Designing a minibinder against a DUF4390 protein

The target is a DUF4390 domain-containing protein from Gammaproteobacteria.

Target sequence: MRTQADIRLASQTGSNQCPSLKHPAGGVYFIYFLLLCSTFTLSPEAFAEEKGIMIVRVSDYQQDNTLLLDSESLFHLPEQVKQAIHHEIPLNFKTEIRLLEETRWMGMTFQRTRFDLEYYTRLYAYGVNHHYVLYNTRNNKVQTFETLESALQTLGTLRAFPIAHLAELHPEQRYTLEMKISLDRWKLPAPLIIESFMDPDWHLESDWFESIIETPKSWQ

Starting binder sequence: QDPDLSGMNKTELVRVLLQQYSPGLSDAQYQALVERFLAQFPEPSEEEMREVTKEYVAYKRRERERQ

Predicted starting complex, target first:
């Protein structure tokens, strides 16, 4: 009851209105707390806006005896970061991909890294018309775009990325695929490195995305 | 004029960097910021940190000389 039935007429004697410490109506406040918690569900776009980068989907599949990866990620660059691109500061985004093998020995479970790769994709503006360029340092691929949005959509898309030859994987084994994308702030010019430490706008980093892969008795 | 950065370890280098960026903090405030900085930037080597710190010190010196 928001009523003042809780009407602290109780405040009349005890001296203090401290019955609040062990309030019998605490259930009502607990329910409001639970309702408040339930309203904090974040959509992928809202989460990317808060973190700057959100990995939305990671899919594994096989082709030509190779385990391949597709992924989709959302980027939200704060205005200050966008302005840095337009002032000729390239951004270096690091992509990290790991494959962990679950190994059981003597009744205990261990994880061992089977594949650990990182590479950079450089995003910068080019020319007087502000064309945007993605340069992938792993394969030297260069792509140009007329809008920052299209460059970021491409940066956030990974297709048919090779992880492992299937012969290197054990059958009936559990693997964990982990992926993370982040801005490498250490590759900024020195004045901006220290600014990036102080200003969270520069902390553009996804959480580690995890996906479980269980190998069959034989690959198809 | 510029501090001698040779022989400094990572903690000392980061303290110089932070003092250039935001002078006038207490020793305790610098220590806390140094610890946070090193936690956020664990990968650079001592020499890489020295190079960035040297570049920043030079940048701040040029900024002062323009005034």
């Amino acid at each position: 009851m928001r009523t003042q039935a809780d009407i602290r007429l109780a405040s009349q004697t005890g001296s203090n209105q401290c019955p609040s410490l062990k309030h019998p109506a605490g259930g009502v406040y607990f329910i409001y707390f639970l309702l408040l918690c339930s309203t904090f569900t974040l959509s992928p776009e809202a989460f990317a806006e808060e973190k700057g980068i959100m990995i939305v989907r990671v899919s594994d599949y096989q082709q030509d005896n190779t385990l391949l990866l597709d992924s989709e990620s959302l980027f939200h660059l704060p205005e200050q970061v966008k302005q840095a691109i337009h002032h000729e500061i390239p951004l270096n985004f690091k992509t990290e991909i790991r494959l962990l093998e679950e190994t059981r020995w003597m009744g205990m479970t261990f994880q061992r890294t089977r594949f650990d790769l990182e590479y950079y994709t450089r995003l910068y503006a080019y020319g007087v018309n502000h064309h945007y360029v993605l340069y992938n340092t792993r394969n030297n691929k260069v792509q140009t775009f007329e809008t920052l949005e299209s460059a970021l959509q491409t940066l956030g898309t990974l297709r048919a990325f090779p992880i492992a030859h299937l012969a290197e994987l054990h059958p009936e084994q559990r693997y964990t695929l982990e992926m993370k994308i982040s801005l490498d702030r250490w590759k900024l010019p020195a004045p901006l490195i220290i600014e990036s430490f102080m200003d969270p706008d520069w902390h553009l980093e996804s959480d580690w995305f995890e996906s479980i892969i269980e190998t069959p008795k034989s690959w198809q | 004029q510029d501090p001698d950065l040779s022989g400094m370890n990572k903690t000392e280098l980061v303290r110089v960097l932070l003092q250039q960026y935001s002078p006038g903090l207490s020793d305790a405030q610098y220590q806390a910021l140094v610890e946070r900085f090193l936690a956020q930037f664990p990968e650079p080597s001592e020499e890489e940190m020295r190079e960035v710190t040297k570049e920043y010190v030079a940048y701040k010196r040029r900024e002062r000389e323009r005034q």

All structures and binding effects described here come from computation, not measurement.

E55, in the binder's third helix, rests against the target's A190. Does E55D improve predicted recognition of the target? No, recognition becomes much worse, and the mutant has no reliable bound pose. Aspartate keeps the charge but is one carbon shorter, so reach may matter here. The starting design remains the current lead.

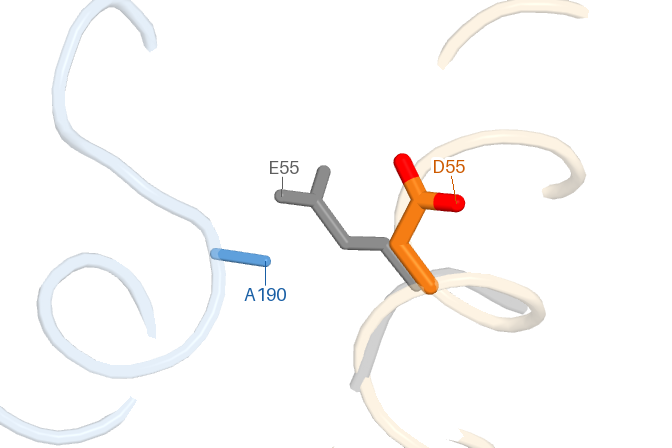
E55D beside the target's A190, overlaid on the earlier pose, with the old side chain gray, the new one orange and target residues blue. The close-ups each come from a single predicted structure, whose polar contacts are dashed; the description keeps to bonds found in a majority of the models.

The binder's F37, in the second helix, touches the target's W186, I194 and F197, while F41, in the following loop, touches R185, W186 and F197. Would F37W+F41V be expected to bind less well than the current lead? Yes, far less well, with no convincing placement on the target. Enlarging one ring and removing the other may spoil a close hydrophobic fit, though either mutation could be responsible.

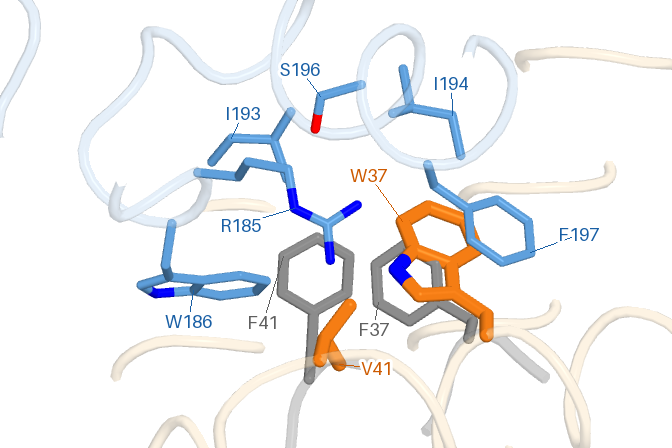
F37W+F41V overlaid on the earlier pose, with the target's R185, W186, I194 and F197.

L18, in the binder's first helix, meets the target's F197, and V52, in the third, sits against W186, A190 and I193. How does L18Y+V52L change predicted binding? It erodes it severely, leaving the pose uncertain. Both replacements are larger and may crowd the interface, but their effects cannot be separated.

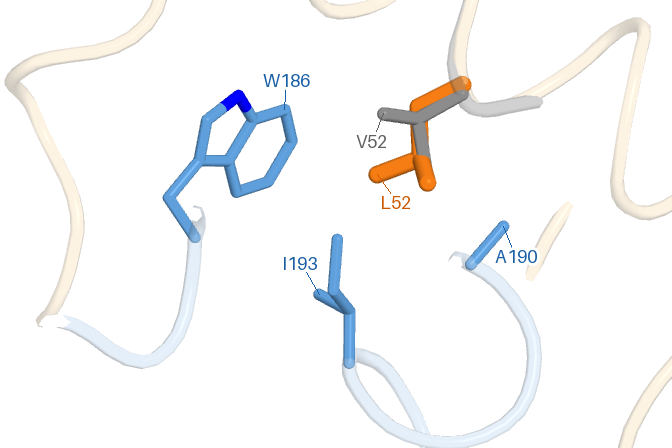
V52L overlaid on the earlier pose, with the target's W186, A190 and I193.

The binder's S6 and P44 both lie in loops. S6 makes no lasting contact, whereas P44 leans on the target's W186. Suppose S6T+P44F is introduced: what happens to binding? It is predicted to improve, and this mutant becomes the current lead. T6 stays clear of the target and F44 lies against W186. The binder's E48 now reaches W186 too, and E55 hydrogen-bonds to the backbone of the target's A190. Replacing proline may let the loop settle better, though neither mutation is tested alone.

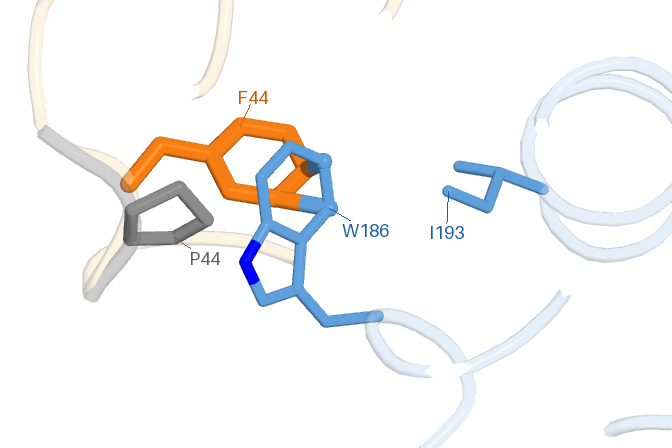
P44F with the target's W186 and I193, the old binder overlaid on the new pose.

In this lead, the binder's F37 lies against the target's I194 and F197. Does F37L give better predicted recognition? No, it is much poorer, and no dependable pose emerges. Leucine is also hydrophobic, so this patch probably needs the size or flat shape of the phenyl ring as well.

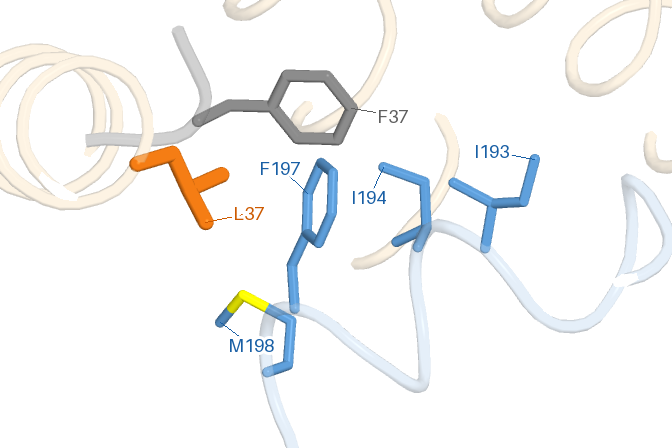
F37L with the target's I193, I194, F197 and M198.

E12, in the binder's first helix, has no stable contact with the target. Would E12R be predicted to bind less well than the current lead? Yes, less well. R12 makes no stable contact either, and the binder's E55 loses its hydrogen bond to the target's A190. Reversing the charge may act indirectly, but the contacts offer no clear explanation.

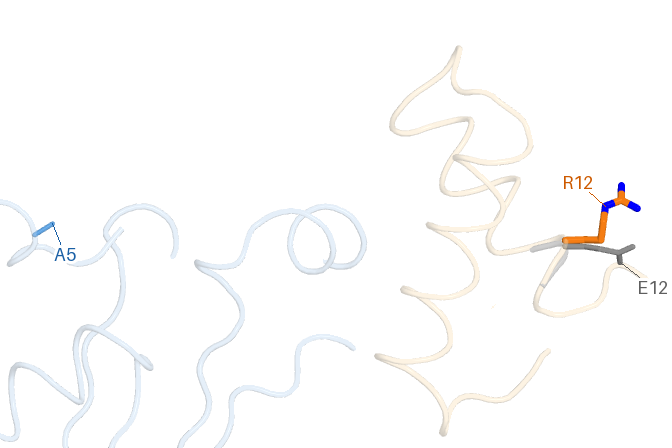
E12R with the target's A5.

The binder's loop residue F41 now rests mainly on the target's R185. What does F41M do to modelled binding? It weakens it greatly. M41 only grazes the target's W186, and the changes spread: the binder's L18 and L33 leave F197, with L18 moving to I194, and P42 touches W186 while E48 no longer does. A rigid ring, which can lie flat against arginine, probably steadies this region better than a flexible chain.

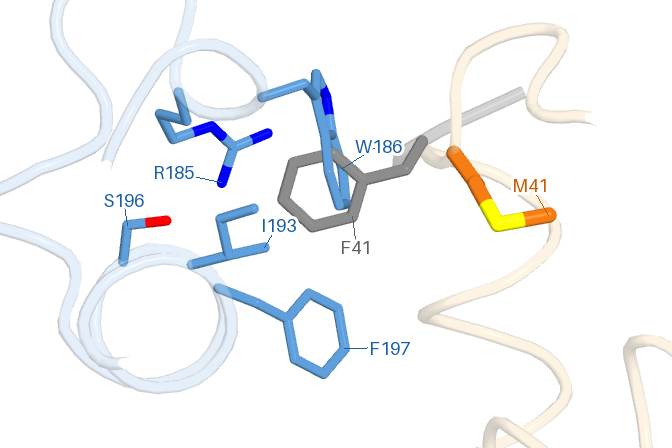
F41M with the target's R185, W186, I193 and F197.

The binder's F44, introduced earlier, sits against the target's W186. If F44A is introduced, what becomes of binding? It is expected to improve, and the mutant takes over as the current lead, retaining T6. A44 still touches W186, so a methyl group seems sufficient and the earlier gain need not have come from the ring. The hydrogen bond from the binder's E55 to the target's A190 disappears, suggesting that it is dispensable.

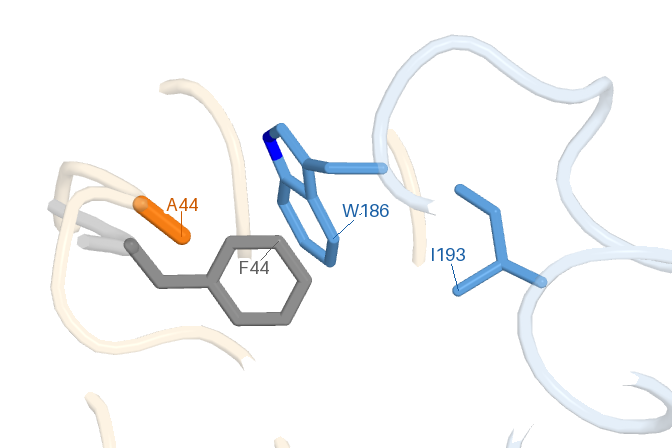
F44A with the target's W186 and I193.

Y59, in the binder's third helix, lies against the target's P191. Does Y59H improve recognition in the prediction? No, recognition is essentially unchanged, and the current lead is kept. H59 makes the same contact, so a smaller, more polar ring appears to cover the proline adequately.

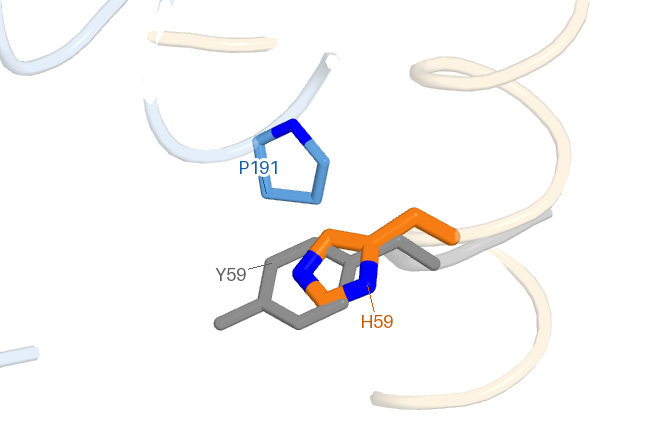
Y59H with the target's P191.

L17, in the binder's first helix, contacts the target's I194. Would L17A be expected to bind less well than the current lead? No, it is predicted to bind better, and it becomes the current lead. A17 still touches I194. The binder's Y21 trades its hydrogen bond to the target's E195 and its contact with M198 for packing against E195 and F197. The binder's Q40 gains a hydrogen bond to the F197 backbone, while R36 leaves that residue. Less bulk may let the neighboring side chains settle more favorably around the target's helix.

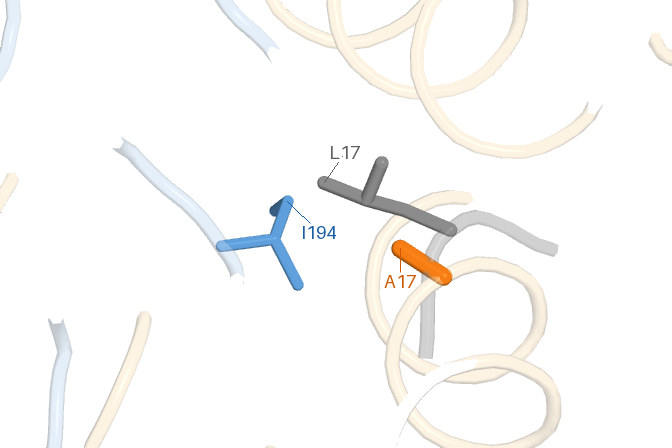
L17A with the target's I194.

The binder's loop residue E43 touches the target's W186 and lies near D184, which is also negatively charged. How does E43N affect predicted binding? It leaves it about as it is, and the mutation is not kept. N43 has no lasting contact with the target, so any relief from repulsion may be offset by lost packing, or both may matter little.

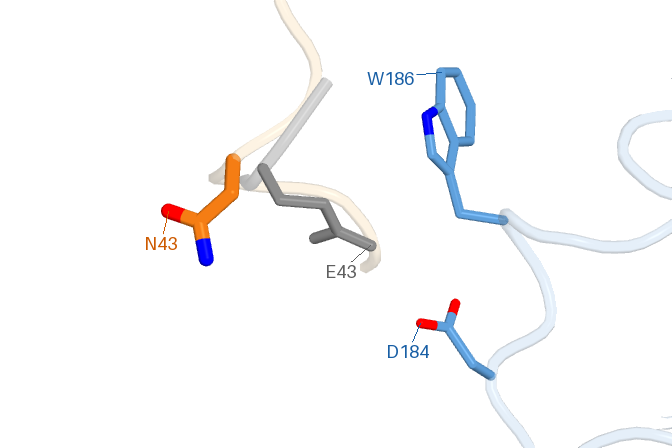
E43N with the target's D184 and W186.

K60, in the binder's third helix, forms a salt bridge with the target's E195. Suppose K60E is introduced: how does binding respond? It is predicted to weaken sharply. E60 finds no stable partner and the pose shifts. The binder's Y21 loses its packing on E195 and F197, and Q40 its hydrogen bond to the F197 backbone. Turning an attraction into a repulsion is the likely cause.

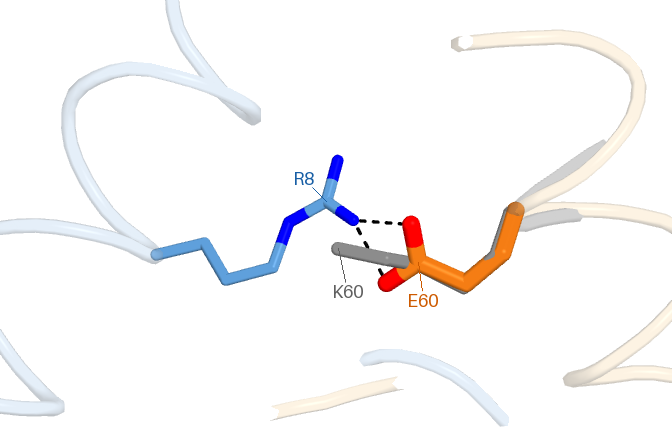
K60E with the target's R8, the old binder overlaid on the new pose.

In the current lead, the binder's F41 touches the target's R185, W186 and I193. Does F41W confer better predicted recognition? No, recognition worsens. W41 keeps those partners, but the binder's Y21 slips from the target's I194 and F197 to M198, Q40 loses its bond to the F197 backbone, and R36 returns to F197. The larger ring seems to fit at the expense of its surroundings. The setback is milder than with methionine in an earlier lead, consistent with a preference for an aromatic ring.

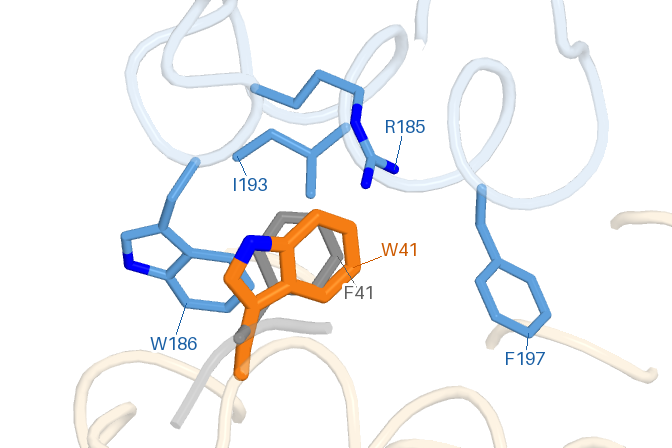
F41W with the target's R185, W186, I193 and F197.

The binder's Y21 lies across the target's I194, E195 and F197, and F37 across W186, I194 and F197. Would Y21N+F37N bind less well than the current lead in the prediction? Yes, far less well, and the mutant cannot be placed with confidence. Small polar amides are probably poor cover for this hydrophobic surface. Since position 37 is already known to be sensitive, the result says little about Y21 alone.

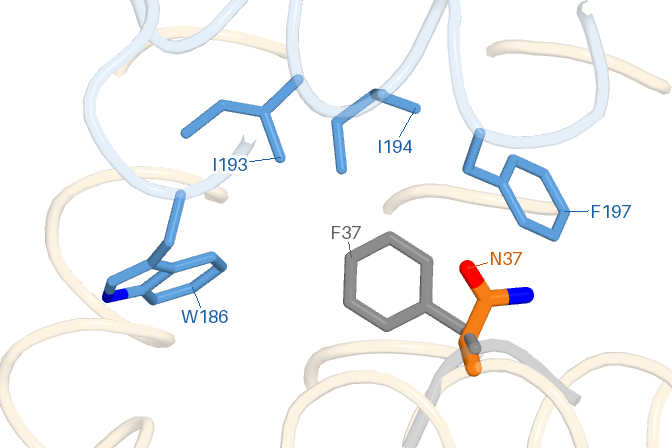
F37N overlaid on the earlier pose, with the target's W186, I193, I194 and F197.

The binder's Q40, in the second helix, hydrogen-bonds to the target's R185 and the F197 backbone. Y56, in the third, touches P191, I194 and E195 and hydrogen-bonds to E195. What does Q40F+Y56F do to computed binding? It erodes it badly. F40 lies against the target's R185, F197 and H203, and F56 keeps P191 and I194, but neither side chain can make the old hydrogen bonds. The binder's K60 also loses its salt bridge, and Y21 shifts from F197 to M198. Added hydrophobic contact apparently fails to replace the polar links, though the blame cannot be assigned to one mutation.

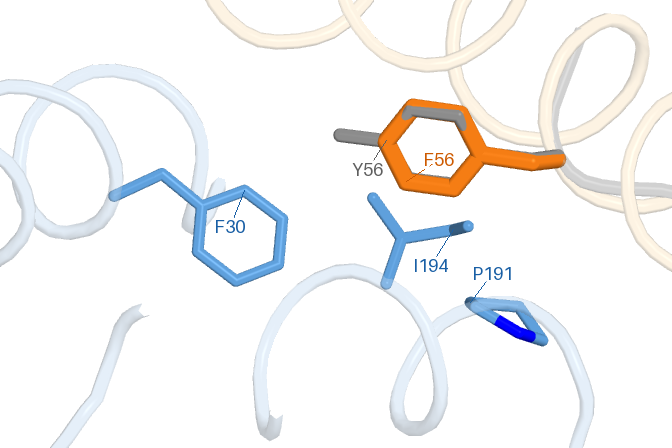
Y56F with the target's F30, P191 and I194, the old binder overlaid on the new pose.

The binder's F37 covers the target's W186, I194 and F197, while K60 pairs with E195. If F37M+K60M is introduced, what happens to binding? It is expected to fall steeply. M37 keeps I194 and F197 but misses W186, and M60 makes no lasting contact. The binder's Y21 and Q40 also let go of F197, and F41 of I193. Losing the ring, the charge or both could account for this.

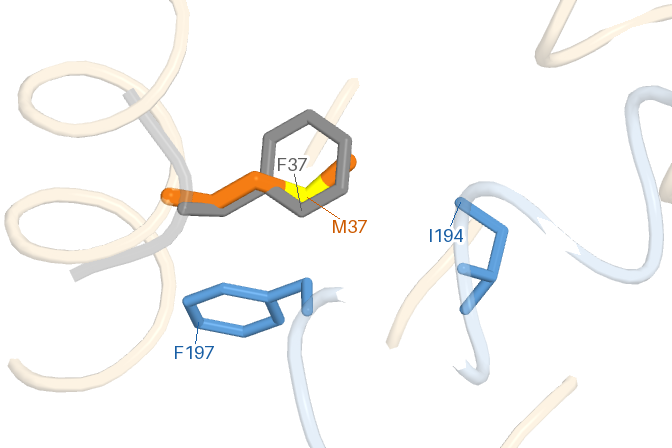
F37M with the target's I194 and F197, the old binder overlaid on the new pose.

The binder's K60 still holds its salt bridge to the target's E195 in the current lead. Does K60H improve predicted recognition? No, it is far worse, with no trustworthy pose. Histidine is shorter and mostly uncharged at neutral pH. Together with the glutamate and methionine mutants, this suggests that the position needs a long, positively charged side chain.

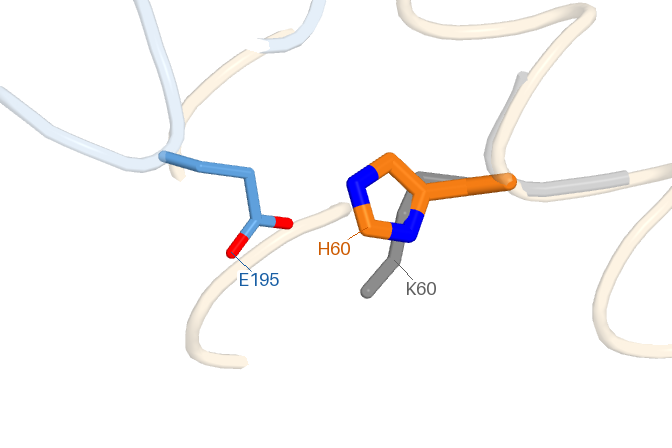
K60H overlaid on the earlier pose, with the target's E195.

The best design overall is therefore the lead carrying S6T+L17A+P44A. It is predicted to bind far better than the starting design, and its interface is modelled with confidence.

Final binder sequence: QDPDLTGMNKTELVRVALQQYSPGLSDAQYQALVERFLAQFPEASEEEMREVTKEYVAYKRRERERQ

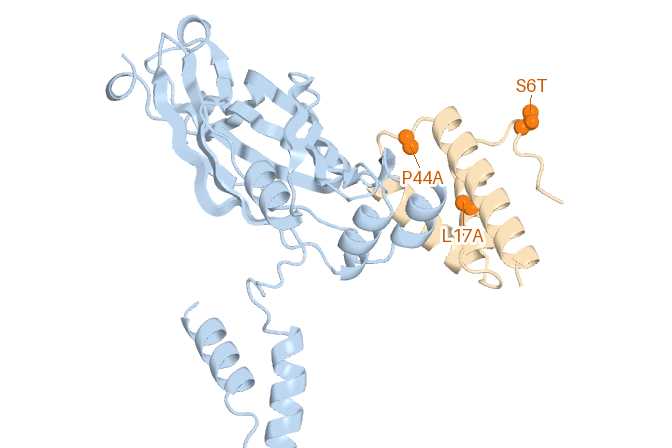
The whole final complex, with the target pale blue, the binder pale orange and side chains that differ from the start as orange spheres.

The predictions favor a binder that closely fits the target's hydrophobic surface of W186, A190, P191, I193, I194 and F197. Phenylalanine is preferred at binder positions 37 and 41, where every replacement tried fares worse. Alanine beats leucine at 17, against the target's I194, and phenylalanine at 44, against W186. The binder's L18, Y21 and V52 also line this surface and seem worth keeping, although each is changed only alongside another residue.

Around that core, the predictions favor lysine at binder position 60 to pair with the target's E195, and glutamate over aspartate at 55, beside A190. The hydrogen bonds from the binder's Q40 to R185 and F197 and from Y56 to E195 also look useful, on the evidence of one double mutant. There is some freedom at binder position 59, which accepts histidine, and at 43, which accepts asparagine. The changes to avoid are resizing the central rings or making them polar, removing the positive charge facing E195, trading the polar links for hydrophobic bulk, and placing arginine at binder position 12, even though it makes no steady contact with the target.